# Reading a Nanobody Interface, One Mutation at a Time

Target, a surface-adhesin protein E-like domain-containing protein from Nitrospira (possibly one domain of it): MQPLLMLMVLSYGMMAACTGGETPSGSPPSVAAEWTKIGETETYVYYADHGSIRKTDETVTMTDLFDYRTNQTEGGIPALSKITLREYDCQNRKSQPVKTTWFPDHMGSGAAGRTTGATGQLTTSASGTATAALMTIACGR

Starting binder, a nanobody (VHH): QVQLVESGGGLVQAGGSLRLSCAASGFTVRSRVMYWYRQAPGKEREWVAAIFVKGGRAEYADSVKGRFTISRDNAKNTVYLQMNSLKPEDTAVYYCYVLLKKQYWGQGTQVTVSA

Backbone model:
């Protein structure tokens, strides 16, 4: 049973039979990120995309990825990873997420799930947190 | 002194279009991440769109993606939000925002979408 897929085809288990399916594109933009591991906790591993670093006159933006060891239930939907584009105020050492997207599979894989955006509230990250380490990477110590 | 002044709000029927403008002074929009936010009555302020420095890359909240387009005109030092296929749920005060040495908000422009 599949509301939409599909009414399409497959049903069944066969999955295969279905009448030809086109795989939808849920992928990120055309340029794939290159993830560099920055650190880990008992709950997740976190990465930076150095190629995503962009400087403005006063701030830096950088994309990061959190890869969870077990499913997180965000908004009632399971997710194993999230990708955040974050803007950093390097002088005041504050930041906010611009956009966070949750994904059902590890490493930002699968069809993009729920997204959230900045509230306009800057936060300071405590020393020793993943975001503090990511700020060091984005701002360049 | 930094200032953001929004304009272009108004009353429009569902399915209609509006273009909001954010005229900036005291800094150059070309080299900053510029944002639109909105706040409906009784709700928390929510992010709508952002436009980035390189290549004019833009990001949108899921609720507006495909209907709204953020852009900027560097010669006029102005950021725009083109809003198409408006729905009653888009009714809100729309704010322009930038992060420089501190946060700056415009005073907002009201958009009302009638059924």
């Amino acid at each position: 049973m599949q509301p939409l897929l599909m009414l399409m085809v497959l049903s069944y288990g066969m999955m295969a039979a279905c009448t030809g399916g086109e795989t939808p594109s849920g992928s990120p933009p055309s340029v794939a990120a290159e993830w560099t591991k920055i650190g880990e906790t008992e709950t997740y591993v976190y990465y930076a995309d150095h190629g995503s670093i962009r400087k403005t006159d006063e701030t830096v933006t950088m994309t990061d990825l959190f890869d969870y060891r077990t499913n997180q239930t965000e908004g009632g939907i399971p997710a194993l990873s999230k990708i955040t584009l974050r803007e950093y105020d390097c002088q005041n050492r504050k930041s906010q997420p611009v956009k966070t997207t949750w994904f059902p599979d590890h490493m930002g894989s699968g069809a993009a799930g729920r997204t959230t955006g900045a509230t306009g509230q800057l936060t300071t990250s405590a020393s020793g947190t993943a975001t503090a380490a990511l700020m060091t990477i984005a701002c360049g110590r | 002194q930094v200032q953001l002044v929004e304009s272009g709000g108004g009353l429009v029927q569902a399915g209609g279009s509006l273009r909001l403008s954010c005229a900036a002074s005291g800094f150059t929009v070309r080299s900053r991440v510029m944002y639109w936010y909105r706040q409906a009555p009784g709700k928390e302020r929510e992010w709508v769109a952002a436009i980035f420095v390189k290549g004019g890359r833009a990001e949108y909240a899921d609720s507006v993606k495909g209907r709204f387009t953020i852009s900027r005109d560097n010669a006029k030092n102005t950021v725009y939000l083109q809003m198409n296929s408006l729905k009653p749920e888009d009714t809100a005060v729309y704010y322009c925002y930038v992060l420089l040495k501190k946060q700056y908000w415009g005073q907002g422009t009201q958009v009302t979408v009638s059924a």

## The site

Residues are counted sequentially along each chain as shown, not by an antibody numbering scheme. The binder meets a face of the target built from strands and the loops beside them. Acidic residues stand out here: Asp57 and Glu58 in a loop, Glu87 and Asp89 on a strand. Greasy patches lie among them at Leu85, Val98 and Leu122, and Lys99 adds a positive charge.

The starting binder covers this face with its three variable loops, CDR1, CDR2 and CDR3, helped by framework residues. Its Arg32 pairs with Asp57 and Glu58, and its Glu59 pairs with Lys99.

Every structure here, and every gain, loss or lack of change, is a computed estimate rather than a measurement. Each mutant is compared with the parent, the best design so far.

## CDR1 against the acidic loop and strand

Is the V33Y mutant worse at binding than the parent? Val33 sits in CDR1 and packs against the target's Glu87.

Result: Yes, it is predicted to be worse, and the parent stays. Tyr33 packs on Thr61 and Val98 instead of Glu87. Nearby, the binder's Arg32 no longer packs on Asp57, and Phe52 trades Leu85 and Val98 for Thr56. The likely reason is size: the bulkier ring appears to disturb its neighbors.

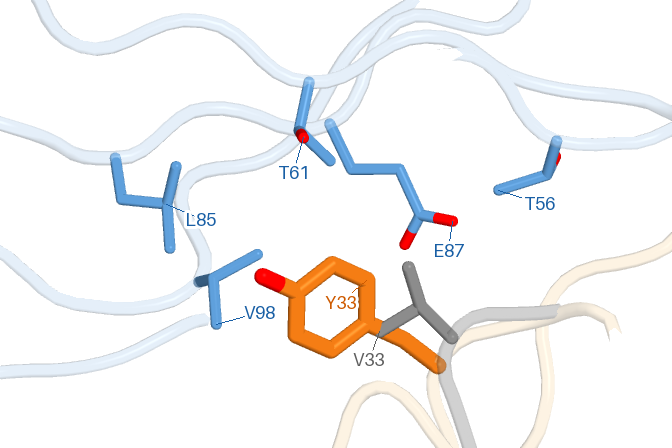
Close-up of V33Y, with the old side chain in gray, the new one in orange, and target residues Thr56, Thr61, Leu85, Glu87 and Val98 in blue. Only one of the repeated predictions is pictured each time, with dashes for its possible hydrogen bonds; the discussion ignores those that don't recur across predictions.

What does S31R do to affinity for the target? Ser31, also in CDR1, hydrogen-bonds to the target's Asp57.

Result: It raises the predicted affinity, and the mutant becomes the new parent. Arg31 packs on Asp57 and forms a salt bridge with it. A positive side chain facing a negative one probably attracts more strongly than a small neutral serine does.

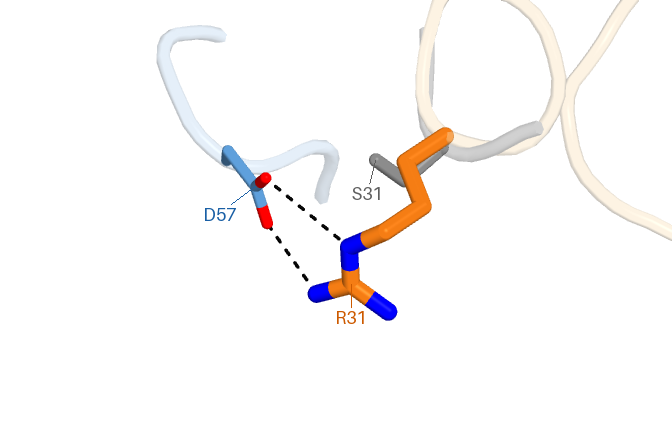
Close-up of S31R beside the target's Asp57.

Does Y35E weaken or strengthen the association of binder and target? Tyr35, in CDR1, hydrogen-bonds to the target's Glu87 and packs on both Glu87 and Val98.

Result: It weakens it, and by a large margin in the prediction, so the parent stays. The model finds no trustworthy placement for Glu35, so its contacts can't be read. Charge offers a plausible reason, since the mutation puts a negative side chain where the parent has a neutral one next to Glu87.

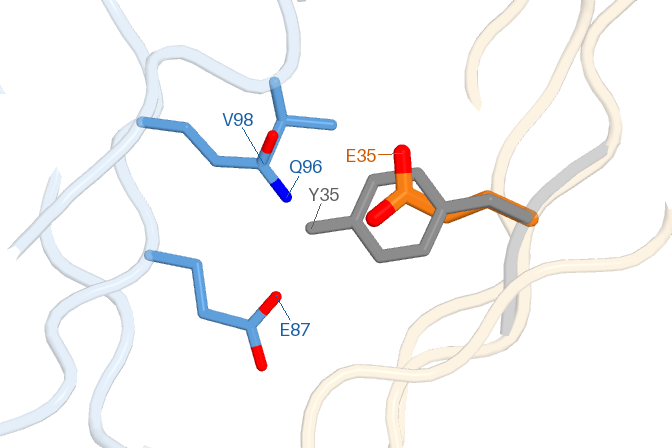
Close-up of Y35E, laid onto the earlier design's pose, with the target's Glu87, Gln96 and Val98.

What is the impact of R31L on the binding strength of this binder? Arg31 is the residue that packs on the target's Asp57 and makes a salt bridge with it.

Result: Predicted binding strength falls sharply, and the parent stays. Leu31 only grazes Thr56. The binder's Arg32 also loses its salt bridge with Glu58, although Lys101 now packs on that residue. Leucine has no charge to offer Asp57, which probably accounts for much of the loss.

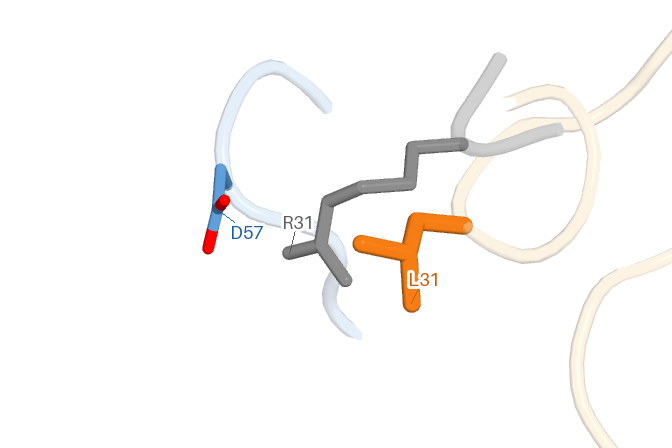
Close-up of R31L beside the target's Asp57.

## CDR3 and CDR1 over the strands

Is the L99S mutant worse at binding than the parent? Leu99 belongs to CDR3 and packs on the target's Thr59, Glu87 and Leu122.

Result: Yes, it is predicted to be far worse, and the parent is kept. Ser99 has no reliably modelled position. Serine is smaller and more polar than leucine, so it probably can't replace the lost packing.

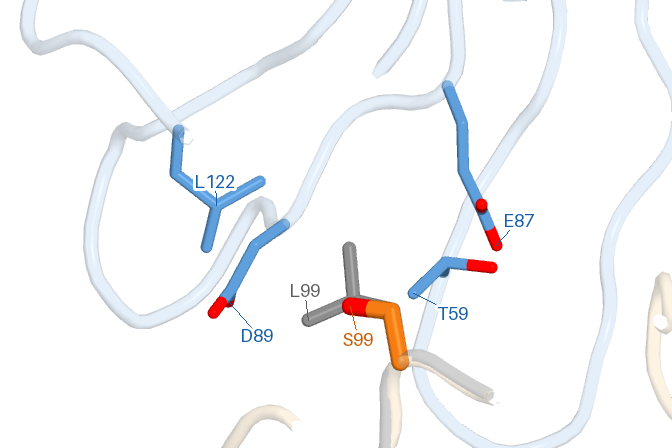
Close-up of L99S, laid onto the earlier design's pose, with the target's Thr59, Glu87, Asp89 and Leu122.

What does L99Q do to affinity for the target? The same Leu99 is replaced, this time by a longer polar side chain.

Result: It lowers the predicted affinity, so the parent remains in place. Gln99 hydrogen-bonds to Asp89 and still packs on Leu122, but contact with Thr59 and Glu87 is gone. Elsewhere in CDR3, Tyr97 swaps its hydrogen bond to Gln96 for packing on Gly120, and Gln103 no longer packs on Leu122. One new polar contact seems not to repay the lost packing.

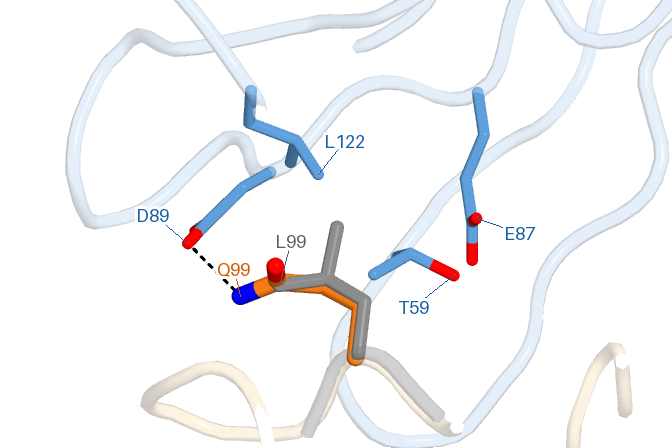
Close-up of L99Q with the target's Thr59, Glu87, Asp89 and Leu122.

Does Y35M weaken or strengthen the association of binder and target? Tyr35 still bonds to Glu87 and packs on Glu87 and Val98.

Result: It weakens it, according to the prediction, and the parent stays. Met35 keeps the packing on Val98 but loses both contacts with Glu87. Val33 also stops packing on Glu87, and the framework's Trp47 leaves Gly117. Methionine is greasy enough for Val98, but it lacks the hydroxyl that can hydrogen-bond to Glu87, a likely part of the cost.

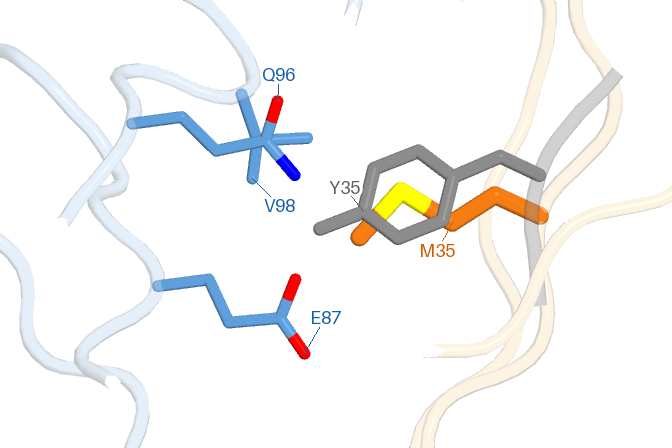
Close-up of Y35M with the target's Glu87, Gln96 and Val98.

What is the impact of R31Y on the binding strength of this binder? Arg31 holds its packing and salt bridge with the target's Asp57.

Result: Predicted binding strength drops by a large margin, and the parent is unchanged. No dependable position emerges for Tyr31. Tyrosine is large and can hydrogen-bond, but it has no positive charge, which again looks like the missing feature.

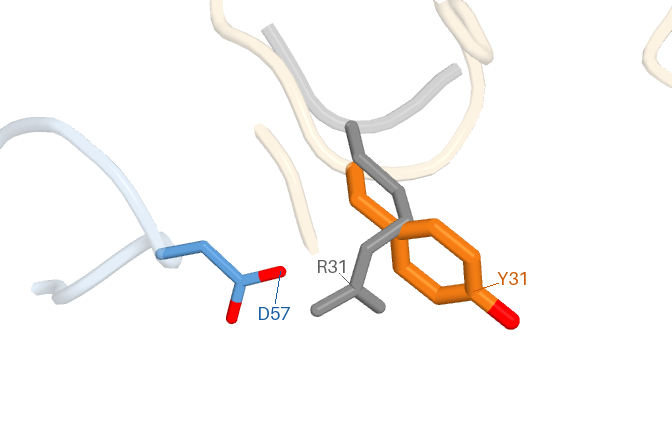
Close-up of R31Y beside the target's Asp57.

## CDR2 and its CDR1 neighbor

Is the F52L mutant worse at binding than the parent? Phe52 is a CDR2 residue that packs on the target's Thr61, Leu85 and Val98.

Result: No, it is predicted to be better, and it becomes the new parent. Leu52 packs only on Leu85. Elsewhere, Tyr35 gains a hydrogen bond to Gln96, and the binder's Lys54 packs on the target's Arg54. Fewer direct contacts don't explain a gain by themselves; perhaps the smaller side chain lets its surroundings settle better.

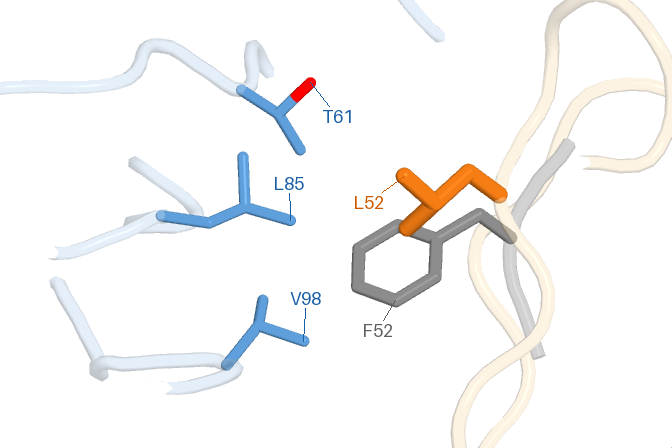
Close-up of F52L with the target's Thr61, Leu85 and Val98.

What does R31V do to affinity for the target? In this parent, Arg31 makes only slight contact with the target's Thr56 and Asp57.

Result: It lowers the predicted affinity, and the parent stays. The binder shifts on the target, and the backbone of Val31 hydrogen-bonds to Thr56. Arg32 loses its packing and salt bridge with Asp57, Tyr35 stops packing on Glu87, and Leu99 gains packing on Gln96. Removing a positive charge near an acidic loop is a reasonable explanation, even though Arg31 was hardly touching it.

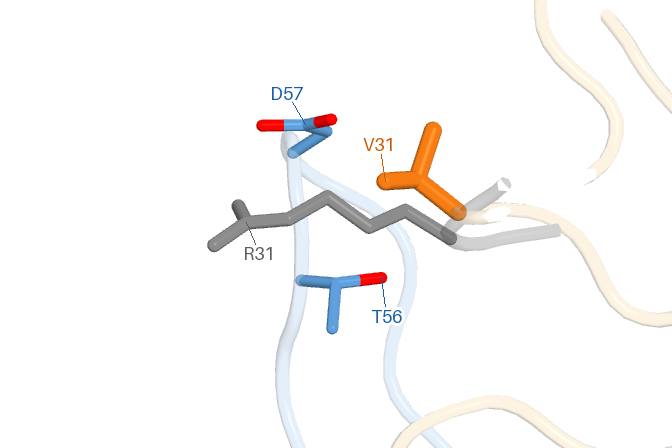
Close-up of R31V, with the old binder laid onto the new pose, and the target's Thr56 and Asp57.

## CDR3 and CDR1 revisited

Does L99Y weaken or strengthen the association of binder and target? Leu99 packs on the target's Thr59, Glu87 and Leu122.

Result: It strengthens it in the prediction, and the mutant becomes the new parent. Tyr99 packs on Thr59, Asp89 and Leu122 and hydrogen-bonds to Asp89. The pose shifts: Tyr35 and Trp47 now pack on Ala118, and Tyr37 hydrogen-bonds to the backbone of Gly120. Some CDR3 contacts disappear, including hydrogen bonds from Lys101 and Gln103. Tyrosine probably suits this spot because it combines a broad ring with a polar hydroxyl.

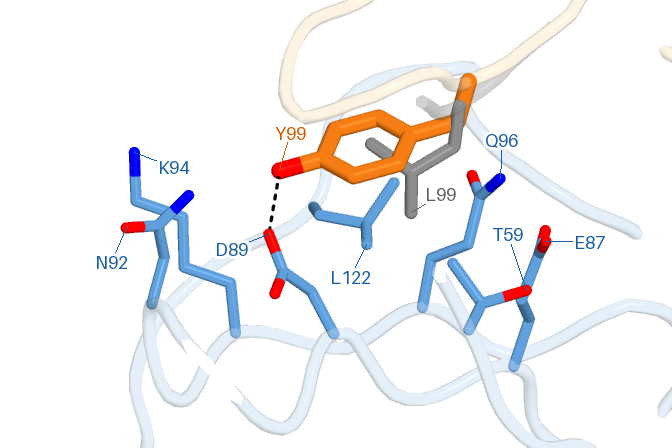
Close-up of L99Y with the target's Thr59, Glu87, Asp89, Asn92, Lys94, Gln96 and Leu122.

What is the impact of Y35F on the binding strength of this binder? Tyr35 now packs on the target's Glu87, Val98 and Ala118, and hydrogen-bonds to Glu87.

Result: Predicted binding strength decreases, and the parent stays. Phe35 still packs on Val98 and Ala118 but loses Glu87 altogether, while Val53 in CDR2 loses its packing on Arg54. Since phenylalanine is tyrosine without the hydroxyl, the missing hydrogen bond is the likely culprit.

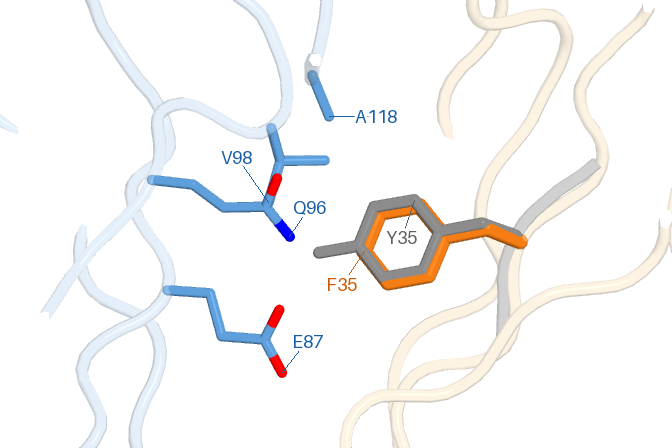
Close-up of Y35F with the target's Glu87, Gln96, Val98 and Ala118.

Is the V33Y mutant worse at binding than the parent, now that the parent has changed? Val33 still packs on the target's Glu87.

Result: Yes, it is predicted to be far worse, and the parent is retained. Yet Tyr33 packs on Thr56, Thr59, Thr61 and Glu87, and hydrogen-bonds to Thr61 and to the backbone of Arg54. The one listed loss is Val53's packing on Arg54. These contacts don't explain the result; a hidden cost of fitting the larger side chain is possible.

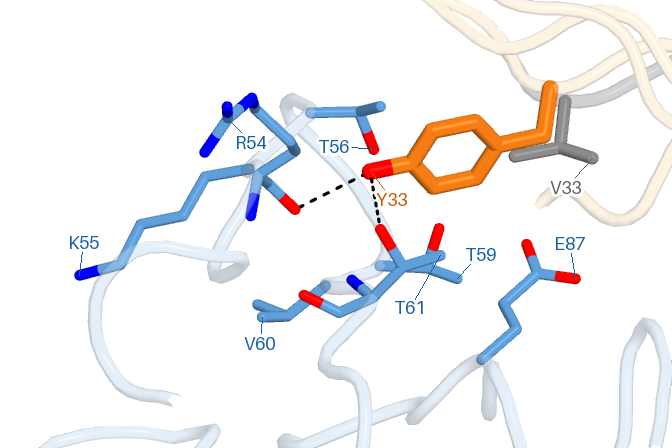
Close-up of V33Y with the target's Arg54, Lys55, Thr56, Thr59, Val60, Thr61 and Glu87.

What does Y99F do to affinity for the target? Tyr99 packs on the target's Thr59, Asp89 and Leu122, and hydrogen-bonds to Asp89.

Result: It lowers the predicted affinity, so the parent stays. The pose shifts, and Phe99 packs on a wider set: Glu87, Asp89, Lys94, Ser95, Gln96 and Leu122. Arg31 and Arg32 gain contacts around Thr56 and Glu58, but Arg32 gives up Asp57. Phenylalanine can't replace the hydroxyl's bond to Asp89, which may outweigh the extra packing.

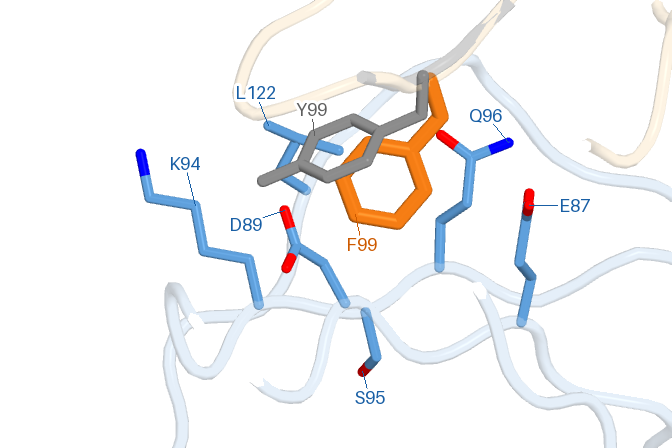
Close-up of Y99F, with the old binder laid onto the new pose, and the target's Glu87, Asp89, Lys94, Ser95, Gln96 and Leu122.

## The rim: Leu100 and Lys54

Does L100A weaken or strengthen the association of binder and target? Leu100, in CDR3, packs on the target's Glu58.

Result: It does neither in the prediction, and the parent stays. Ala100 scarcely reaches Glu58, but Arg32 now packs there and the backbone of Lys101 hydrogen-bonds to it. Val53 loses Arg54. The new contacts at Glu58 may compensate for the shorter side chain.

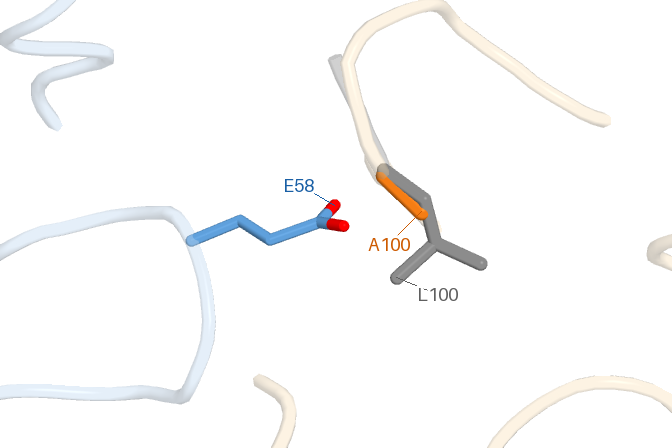
Close-up of L100A, with the old binder laid onto the new pose, and the target's Glu58.

What is the impact of K54E on the binding strength of this binder? Lys54, in CDR2, has no steady contact with the target, whose own Arg54 lies nearby.

Result: Predicted binding strength is essentially unaffected, and the parent stays. Glu54 packs on Arg54 and forms a salt bridge with it. Opposite charges suit each other, but the benefit may be offset by the cost of stripping water from both.

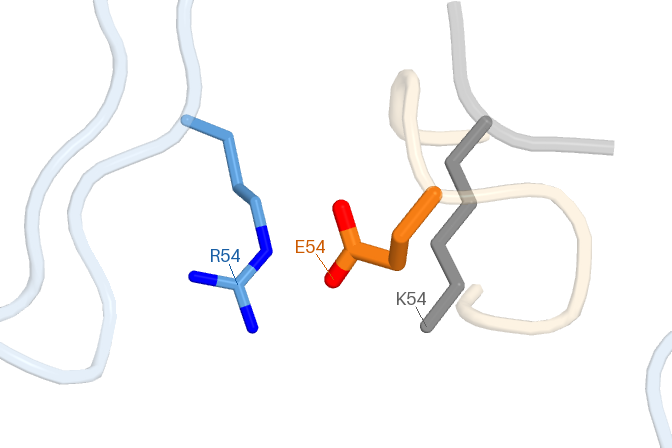
Close-up of K54E beside the target's Arg54.

## The final design

The best design carries S31R, F52L and L99Y together, and is predicted to bind far better than the starting binder.

Final binder: QVQLVESGGGLVQAGGSLRLSCAASGFTVRRRVMYWYRQAPGKEREWVAAILVKGGRAEYADSVKGRFTISRDNAKNTVYLQMNSLKPEDTAVYYCYVYLKKQYWGQGTQVTVSA

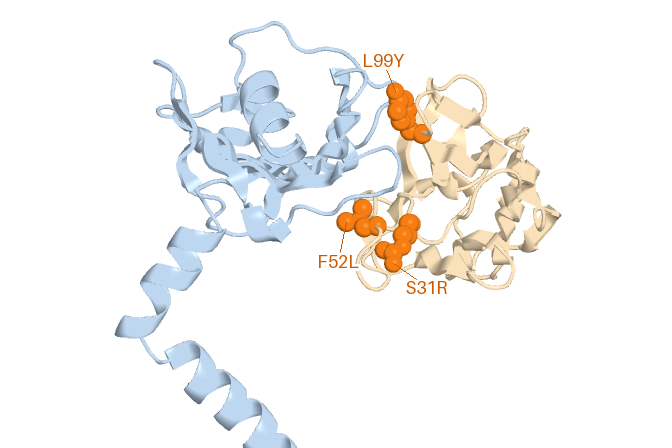
The whole final complex, with the target in pale blue, the binder in pale orange, and the side chains that differ from the start as orange spheres.

## What this target wants from a binder

The predictions favor a positive side chain at position 31, near the acidic Asp57 and Glu58. Arginine beats serine there, and leucine, tyrosine and valine all lose to arginine. Its direct contact fades in the later designs, so general attraction may matter more than one fixed salt bridge.

Position 35 favors tyrosine, which combines greasy packing on Val98 with a hydrogen bond to Glu87. Phenylalanine and methionine keep only the packing, and glutamate adds an unwelcome negative charge.

Position 99 also favors tyrosine, for packing near Leu122 plus a hydrogen bond to Asp89. Glutamine and phenylalanine each offer part of that, and serine fares very poorly.

Compact side chains are favored at position 33, where valine beats tyrosine in two different parents, and at position 52, where leucine beats phenylalanine. The contacts don't fully explain either preference. Positions 100 and 54 appear tolerant of the single change tried at each.

Arg32 with Asp57 and Glu58, and Glu59 with Lys99, remain charge pairs in the final model. Neither binder residue was mutated, so their importance is plausible but untested. Above all, the predictions advise against giving up positive charge beside the acidic loop, placing negative charge beside Glu87, or judging a mutation by its number of contacts alone.